Q: The target is an Ig-like domain-containing protein from Neoptera: MFSGVIFLTLLLGVRAEDDTSGPVFVREPPNRIDFSNTTGAVVECSAHGNPTPDIIWVRSDGTAVGDVPGLRQVLANGNLVFPPFRAEDYRQEVHAQVYVCLAKNSVGSVHSRDVNVRAGWW
The starting minibinder is: NIFLIYFLIFLLLLEMEILRALQKQADEAMDEYVEEYQAVKNYRGSREQRERLRERYRRAKRRNAEADEAFTAQMRRVERMLEELIAAAAA

Predicted complex (target, then binder):
């Protein structure tokens, strides 16, 4: 009687502690993205983990990247979107920038390779 | 006048070749800037060599800014010329 209860208790305890996992990229962005101002681009980033990781975009210095109306949008799914733009709206700090995707949860965090983004006119 | 439009297309194509050259130069300058940034970021040696790497990085950063400015100016010039061509064709 007592040995069965102890054995079951140990099994349940071990299983409960093994349910979490740190982030692992599912779709890691590439080192280089070249795109035309006429088509725009979508840079995908997604990760797996328990709890489900949050996706955060940062510059190479670690500062967070936010939305710039009409030029750059961070979607709820973690993707970074560059809409088509006119030449007068080109901004180097948006359209010729090194980005990094961070995936983090309560267990840990990982960062992607550097993502060298370059818009052109073609 | 159809001959005027062909002449303006010819001029636009010449300016687009300049734009392609400036885009290539800006791309090369950005590659160097990224490379020099990584060299400084990863260096763990002497203070003297780190300062030389920082100076290289600062120069690459300046050249990148200059190349981007030239590319941006030409990109805007070509866009204005295209707009003028469209207006002329509509008249």
């Amino acid at each position: 009687m007592f040995s069965g209860v102890i054995f079951l208790t140990l099994l349940l305890g071990v299983r409960a502690e093994d349910d979490t996992s740190g982030p692992v990229f599912v779709r890691e962005p590439p080192n280089r993205i070249d795109f035309s101002n006429t088509t725009g681009a979508v840079v995908e980033c997604s990760a797996h983990g328990n709890p489900t990781p949050d996706i955060i975009w940062v510059r190479s210095d670690g500062t967070a990247v936010g939305d710039v109306p009409g030029l750059r949008q961070v979607l709820a799914n973690g993707n970074l979107v560059f809409p088509p733009f006119r030449a007068e709206d080109y901004r180097q700090e948006v359209h010729a920038q090194v980005y990094v995707c961070l995936a983090k949860n309560s267990v840990g965090s990982v960062h992607s390779r550097d993502v060298n983004v370059r818009a052109g006119w073609w | 006048n159809i001959f005027l439009i062909y002449f303006l297309i010819f001029l636009l194509l010449l300016e687009m070749e300049i734009l392609r050259a400036l885009q290539k130069q800006a791309d090369e300058a950005m590659d160097e800037y990224v490379e020099e940034y990584q060299a400084v970021k990863n260096y763990r040696g002497s203070r003297e060599q780190r300062e030389r790497l920082r100076e290289r990085y600062r120069r690459a950063k300046r050249r990148n800014a200059e190349a981007d400015e030239a590319f941006t100016a030409q990109m805007r010039r070509v866009e204005r010329m295209l707009e003028e061509l469209i207006a002329a064709a509509a008249a």

A: All structures here, and all verdicts on whether binding rises, falls or holds, are computed rather than measured.

Q: Is a design with M30F, F71W and L82K better, worse or the same for binding?

A: Far better, by prediction, so it becomes the working design. On the binder's first helix, Met30 lay against target Gln97 and Arg118; Phe30 spreads across Arg32, Ala96, Asn116, Val117 and Arg118. On the second helix, Trp71 keeps the old contact with target Tyr90 and adds Arg118, Gly120 and Trp121. Lys82 has no lasting partner. The larger aromatic surfaces probably help, though the three mutations share the credit.

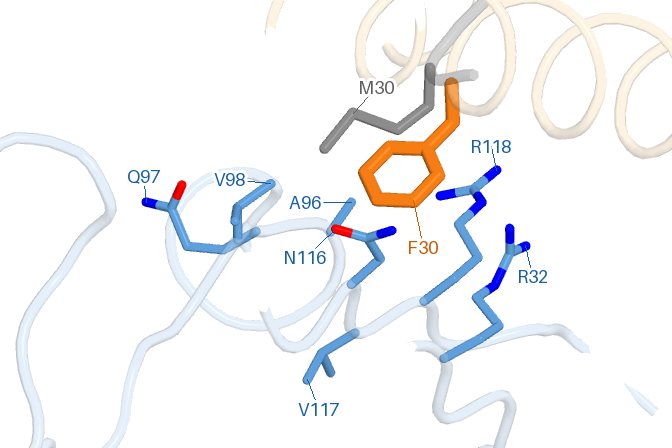
M30F near target Arg32, Asn116 and Arg118, with the old side chain gray, the new one orange and target residues blue. Here and below, any dashes link polar atoms that lie close in one sampled model; the text goes by what most predictions agree on, which may be fewer bonds.

Q: Should the combination D31V, W71Y and R76D be avoided?

A: Yes, predicted binding drops sharply, and no reliable pose emerges. In the working design, Asp31 pairs with target Arg32, Trp71 covers Tyr90, and Arg76 hydrogen-bonds to the backbone of target Ala87, Glu88 and Tyr90. Any of these could be the critical loss.

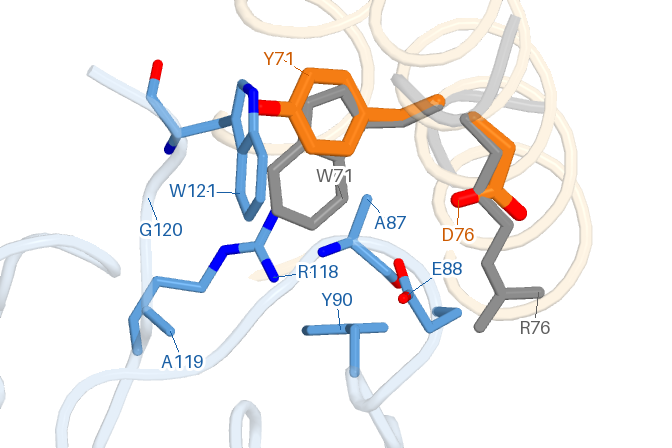
W71Y and R76D, laid onto the earlier design's pose, near target Glu88, Tyr90 and Arg118.

Q: Would E83D disrupt binding?

A: No, it is predicted to enhance binding, and it is kept. Glu83, on the second helix, had no persistent contact in the working design, whereas Asp83 forms a salt bridge with target Arg86. The shorter side chain may place the same charge more favorably.

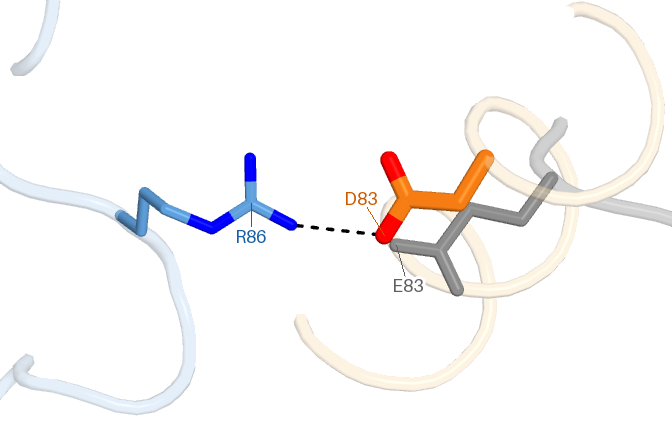
E83D beside target Arg86.

Q: Would you expect Q23L, Y37N and D83N to destabilise the complex?

A: Yes, the modelled complex is much less stable. Leu23 cannot make Gln23's hydrogen bond to the backbone of target Trp121, Asn37 only grazes target Ser60 where Tyr37 rested, and neutral Asn83 gives up the bridge to target Arg86. All three may contribute.

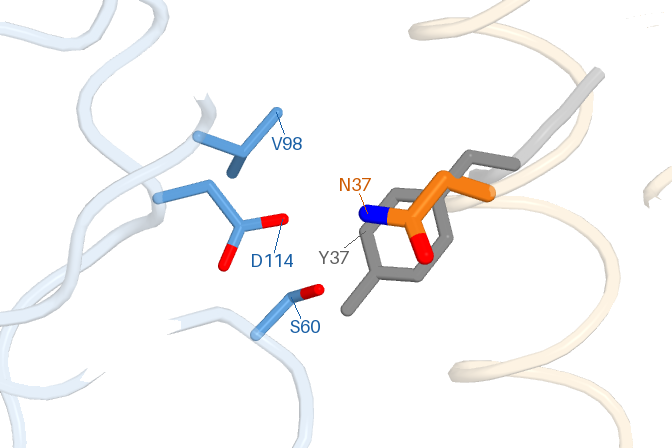
Y37N near target Ser60, Val98 and Asp114.

Q: Does the D68F design hold the target more tightly?

A: Seemingly not; its predicted grip loosens greatly, leaving no trustworthy pose. Asp68, on the second helix, hydrogen-bonds to target Tyr90 and forms a salt bridge with Arg118. Phenylalanine can do neither and adds bulk to a polar site.

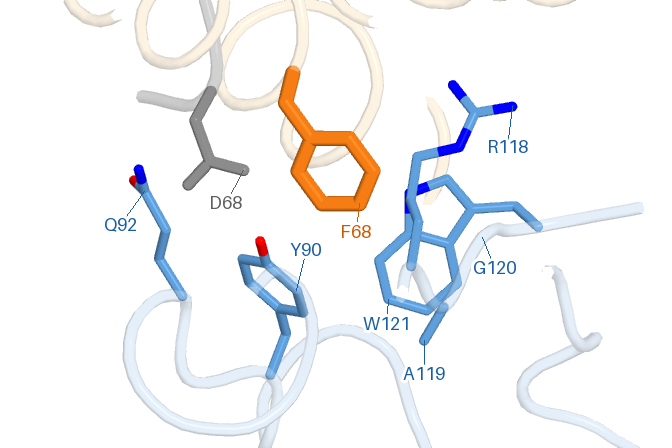
D68F near target Tyr90, Gln92 and Arg118.

Q: How does a design with D31N, V34T and W71F compare?

A: It is predicted to be worse. Asn31 reduces the salt bridge with target Arg32 to a hydrogen bond, while Thr34 meets target Asn116 as valine did. Phe71 touches target Trp121 in place of Tyr90, Arg118 and Gly120. The weaker charge pairing and the smaller ring are both plausible causes.

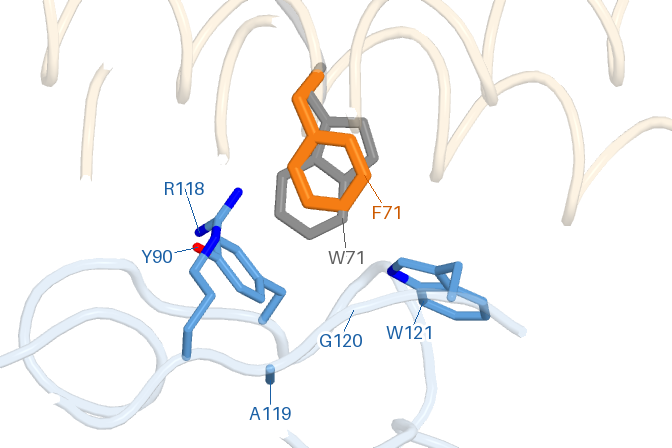
W71F near target Tyr90, Arg118 and Trp121.

Q: Should L19M with A26Q and E79Q be avoided?

A: Yes, computed binding falls steeply. Met19 still lies against target Trp121, and Gln26 makes fuller contact with target Arg118 than alanine did. But Glu79 paired with target Arg86 and hydrogen-bonded to the Ala87 and Glu88 backbone, and Gln79 only rests on Ala87. That loss is a likely contributor, though it is not isolated.

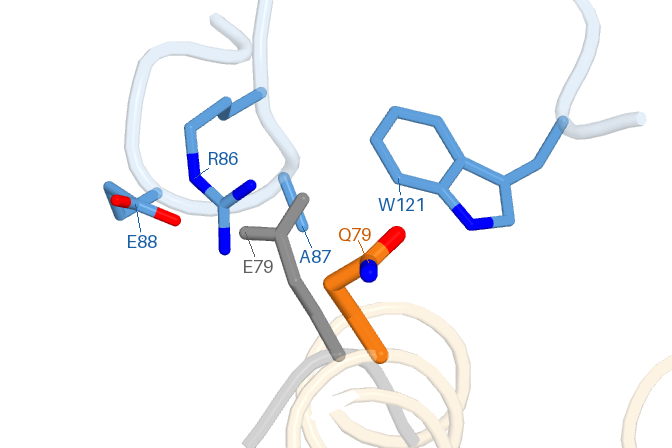
E79Q near target Arg86, Ala87 and Glu88.

Q: Would W71E disrupt binding?

A: Yes, severely, in the prediction. Glu71 gains a salt bridge to target Arg118 and touches Trp121, but abandons tryptophan's packing on Tyr90 and Gly120. Binder Met75 loses Tyr90 too. A charge pair apparently cannot replace the broad ring.

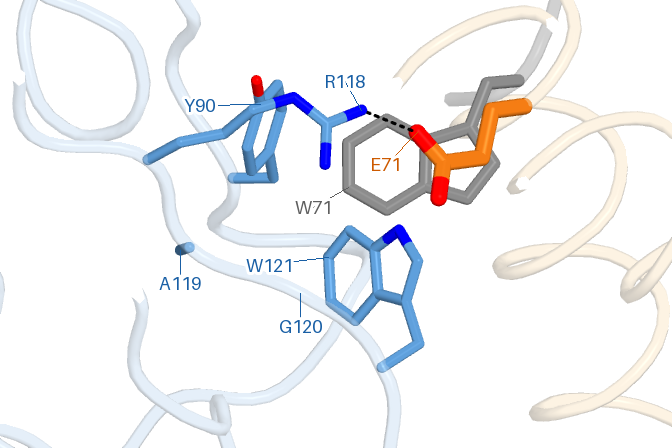
W71E near target Tyr90, Arg118 and Gly120.

Q: Would you expect Y37L to destabilise the complex?

A: No, the complex is predicted to be more stable, and Leu37 joins the working design. This first-helix position switches from target Ser60 to Val98. Leucine against valine is a good hydrophobic match, which may outweigh the lost hydrogen bond between binder Gln38 and target Asp114.

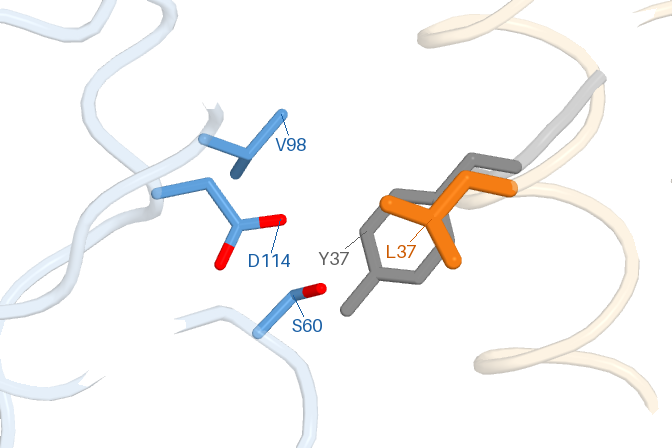
Y37L near target Ser60 and Val98.

Q: Does the E79D design hold on more tightly?

A: Seemingly not; its modelled grip loosens. Asp79 still touches target Ala87 but loses glutamate's bridge to Arg86 and its backbone hydrogen bonds. Binder Asp83 also lets go of Arg86. The charge is unchanged, so reach appears to matter here.

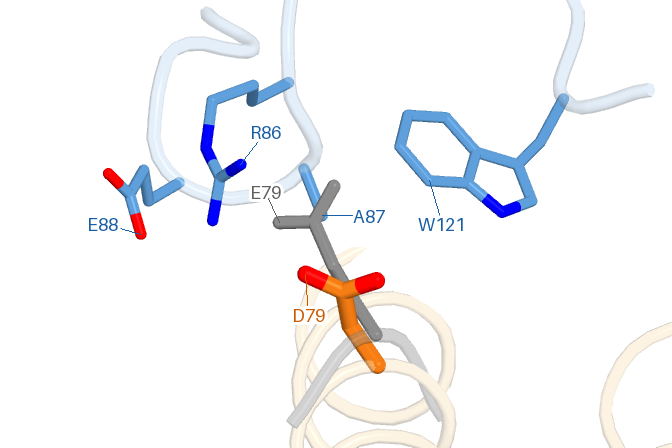
E79D near target Arg86, Ala87 and Glu88.

Q: Is a design with Q23N, W71Y and E79Q better, worse or the same?

A: Far worse, by prediction. Asn23 hydrogen-bonds to target Arg118 instead of the Trp121 backbone. Tyr71 takes up that backbone but leaves target Tyr90, Arg118 and Gly120, and Gln79 keeps no stable contact. The new hydrogen bonds seem poor compensation for the losses at 71 and 79.

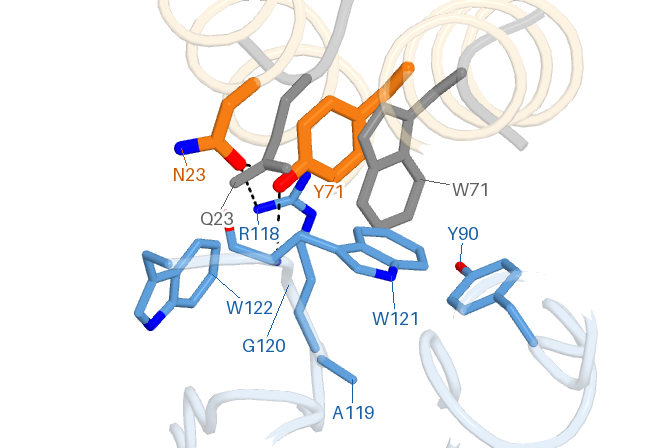
W71Y and Q23N near target Tyr90, Arg118 and Trp121.

Q: Should D68N be avoided?

A: Yes, predicted binding drops. Asn68 preserves the hydrogen bond to target Tyr90 and adds one to Gln92, but cannot form the salt bridge with Arg118. Since the shape hardly changes, the negative charge itself probably matters.

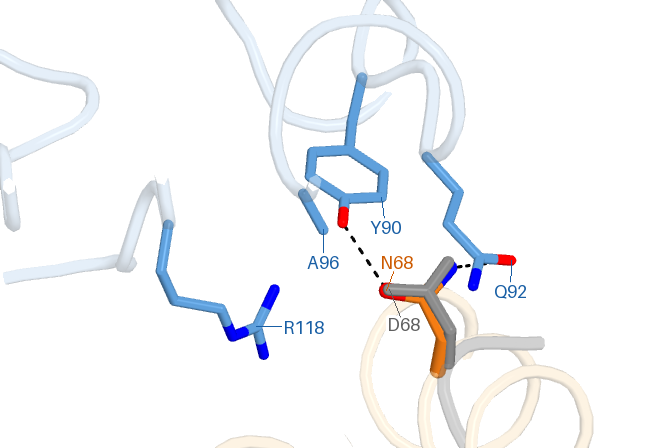
D68N near target Tyr90, Gln92 and Arg118.

Q: Would N64L, D68Y and T72M together disrupt binding?

A: Yes, the predicted disruption is large. Leu64 settles against target Gln92, which asparagine only brushed, and Met72 reaches Trp121 as well as Tyr90. Tyr68 adds contact with target Ala96 but trades the Arg118 salt bridge for a hydrogen bond and no longer bonds to Tyr90. The result fits the other replacements of Asp68, though the accompanying mutations may also count.

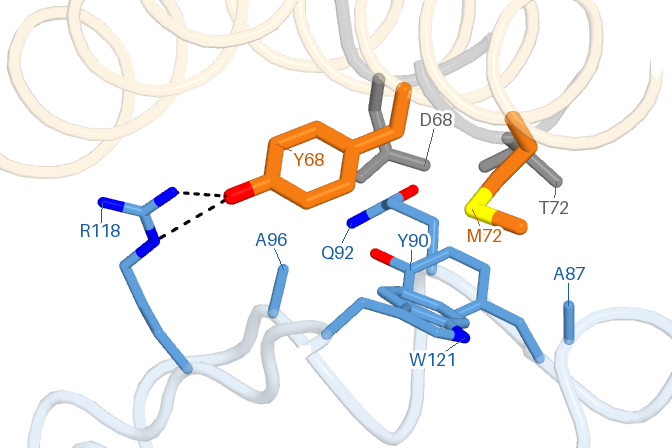
D68Y and T72M near target Tyr90, Arg118 and Trp121.

Q: Would you expect W71F alone to destabilise the complex?

A: Yes, the computed complex is less stable. Phe71 keeps target Tyr90 and touches Trp121, but loses Arg118 and Gly120. This reverses one of the first design's mutations, suggesting that tryptophan's larger ring supplied part of that gain.

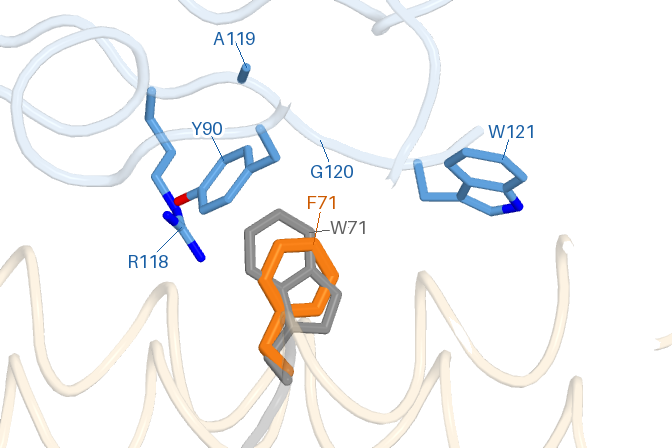
W71F near target Tyr90, Arg118 and Gly120.

Q: Does the R76N design grip more tightly?

A: Seemingly not; its predicted hold is far weaker. Arg76 hydrogen-bonds to the backbone of target Ala87, Glu88 and Tyr90, while Asn76 scarcely reaches them, and binder Thr72 and Glu79 lose contacts too. Arginine's length and hydrogen-bond donors seem worth more than any repulsion from nearby target Arg91.

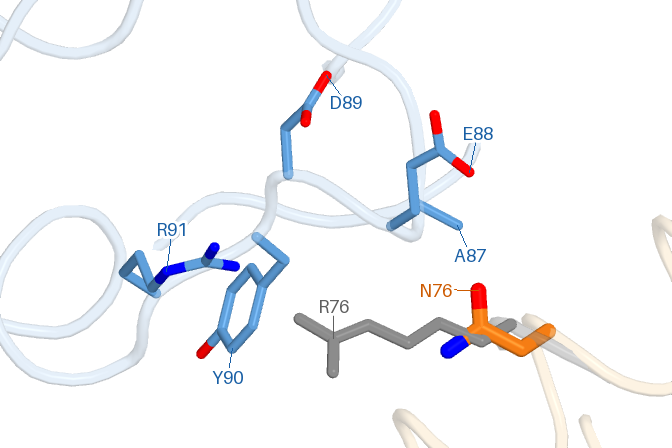
R76N near target Ala87, Glu88 and Tyr90.

Q: Where does a design with Q23Y, N64M and A65D stand?

A: Its predicted binding is about the same, so the working design stays. Tyr23 exchanges the hydrogen bond to target Trp121 for packing on Gly120. Positions 64 and 65 only skimmed target Gln92; now Met64 lies against Gln92 and Ala96, and Asp65 hydrogen-bonds to Gln92. Gains and losses may cancel.

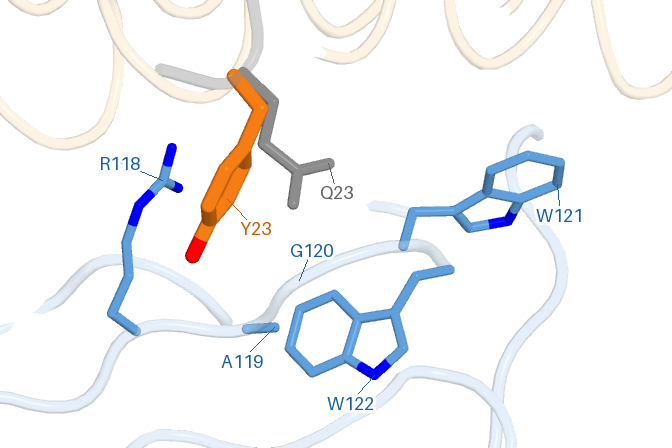
Q23Y near target Gly120 and Trp121.

Q: Should M75F be avoided?

A: Not necessarily; it is predicted to be neutral, and is not carried forward. Phe75 retains methionine's contacts with target Ala87 and Trp121 and swaps Tyr90 for target Asn37. Either hydrophobic side chain seems to suit this site.

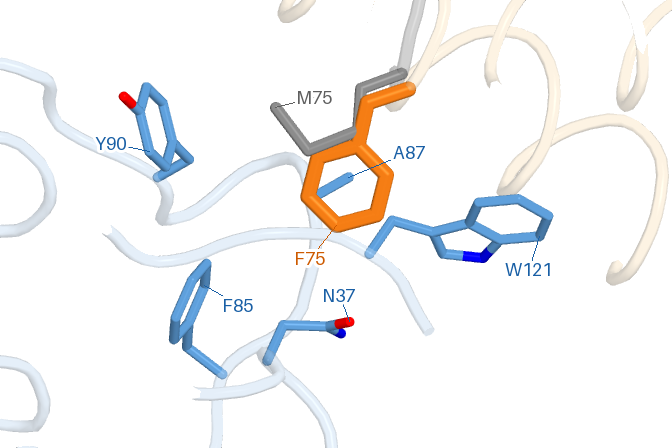
M75F near target Asn37, Ala87, Tyr90 and Trp121.

Q: Which design is best overall?

A: The one carrying M30F, Y37L, F71W, L82K and E83D, predicted to bind far better than the start: NIFLIYFLIFLLLLEMEILRALQKQADEAFDEYVEELQAVKNYRGSREQRERLRERYRRAKRRNAEADEAWTAQMRRVERMKDELIAAAAA

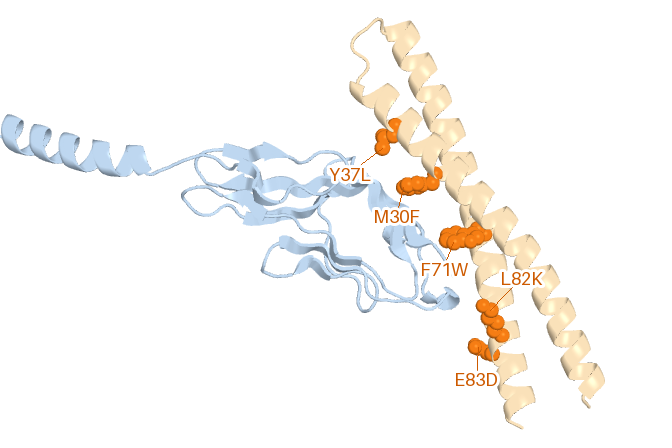
The final complex, with the target pale blue, the binder pale orange and side chains that differ from the start as orange spheres.

Q: What does this target want from a binder?

A: The predictions favor broad rings over the target's strand around Arg118: tryptophan at binder position 71, reaching across to Tyr90, and probably phenylalanine at 30, which was never changed alone. They also favor leucine at 37 against target Val98, while 75 accepts methionine or phenylalanine.

The polar contacts need both the proper charge and the proper length. Binder Asp68 pairs with target Arg118 and bonds to Tyr90, Glu79 and Asp83 engage target Arg86, and Arg76 holds the backbone of the adjoining loop. Shortening the acid is predicted to help at 83 but hurt at 79. The predictions argue against neutral or bulky residues at 68, smaller rings or an acid at 71, and a short side chain at 76, even when the replacement picks up new contacts.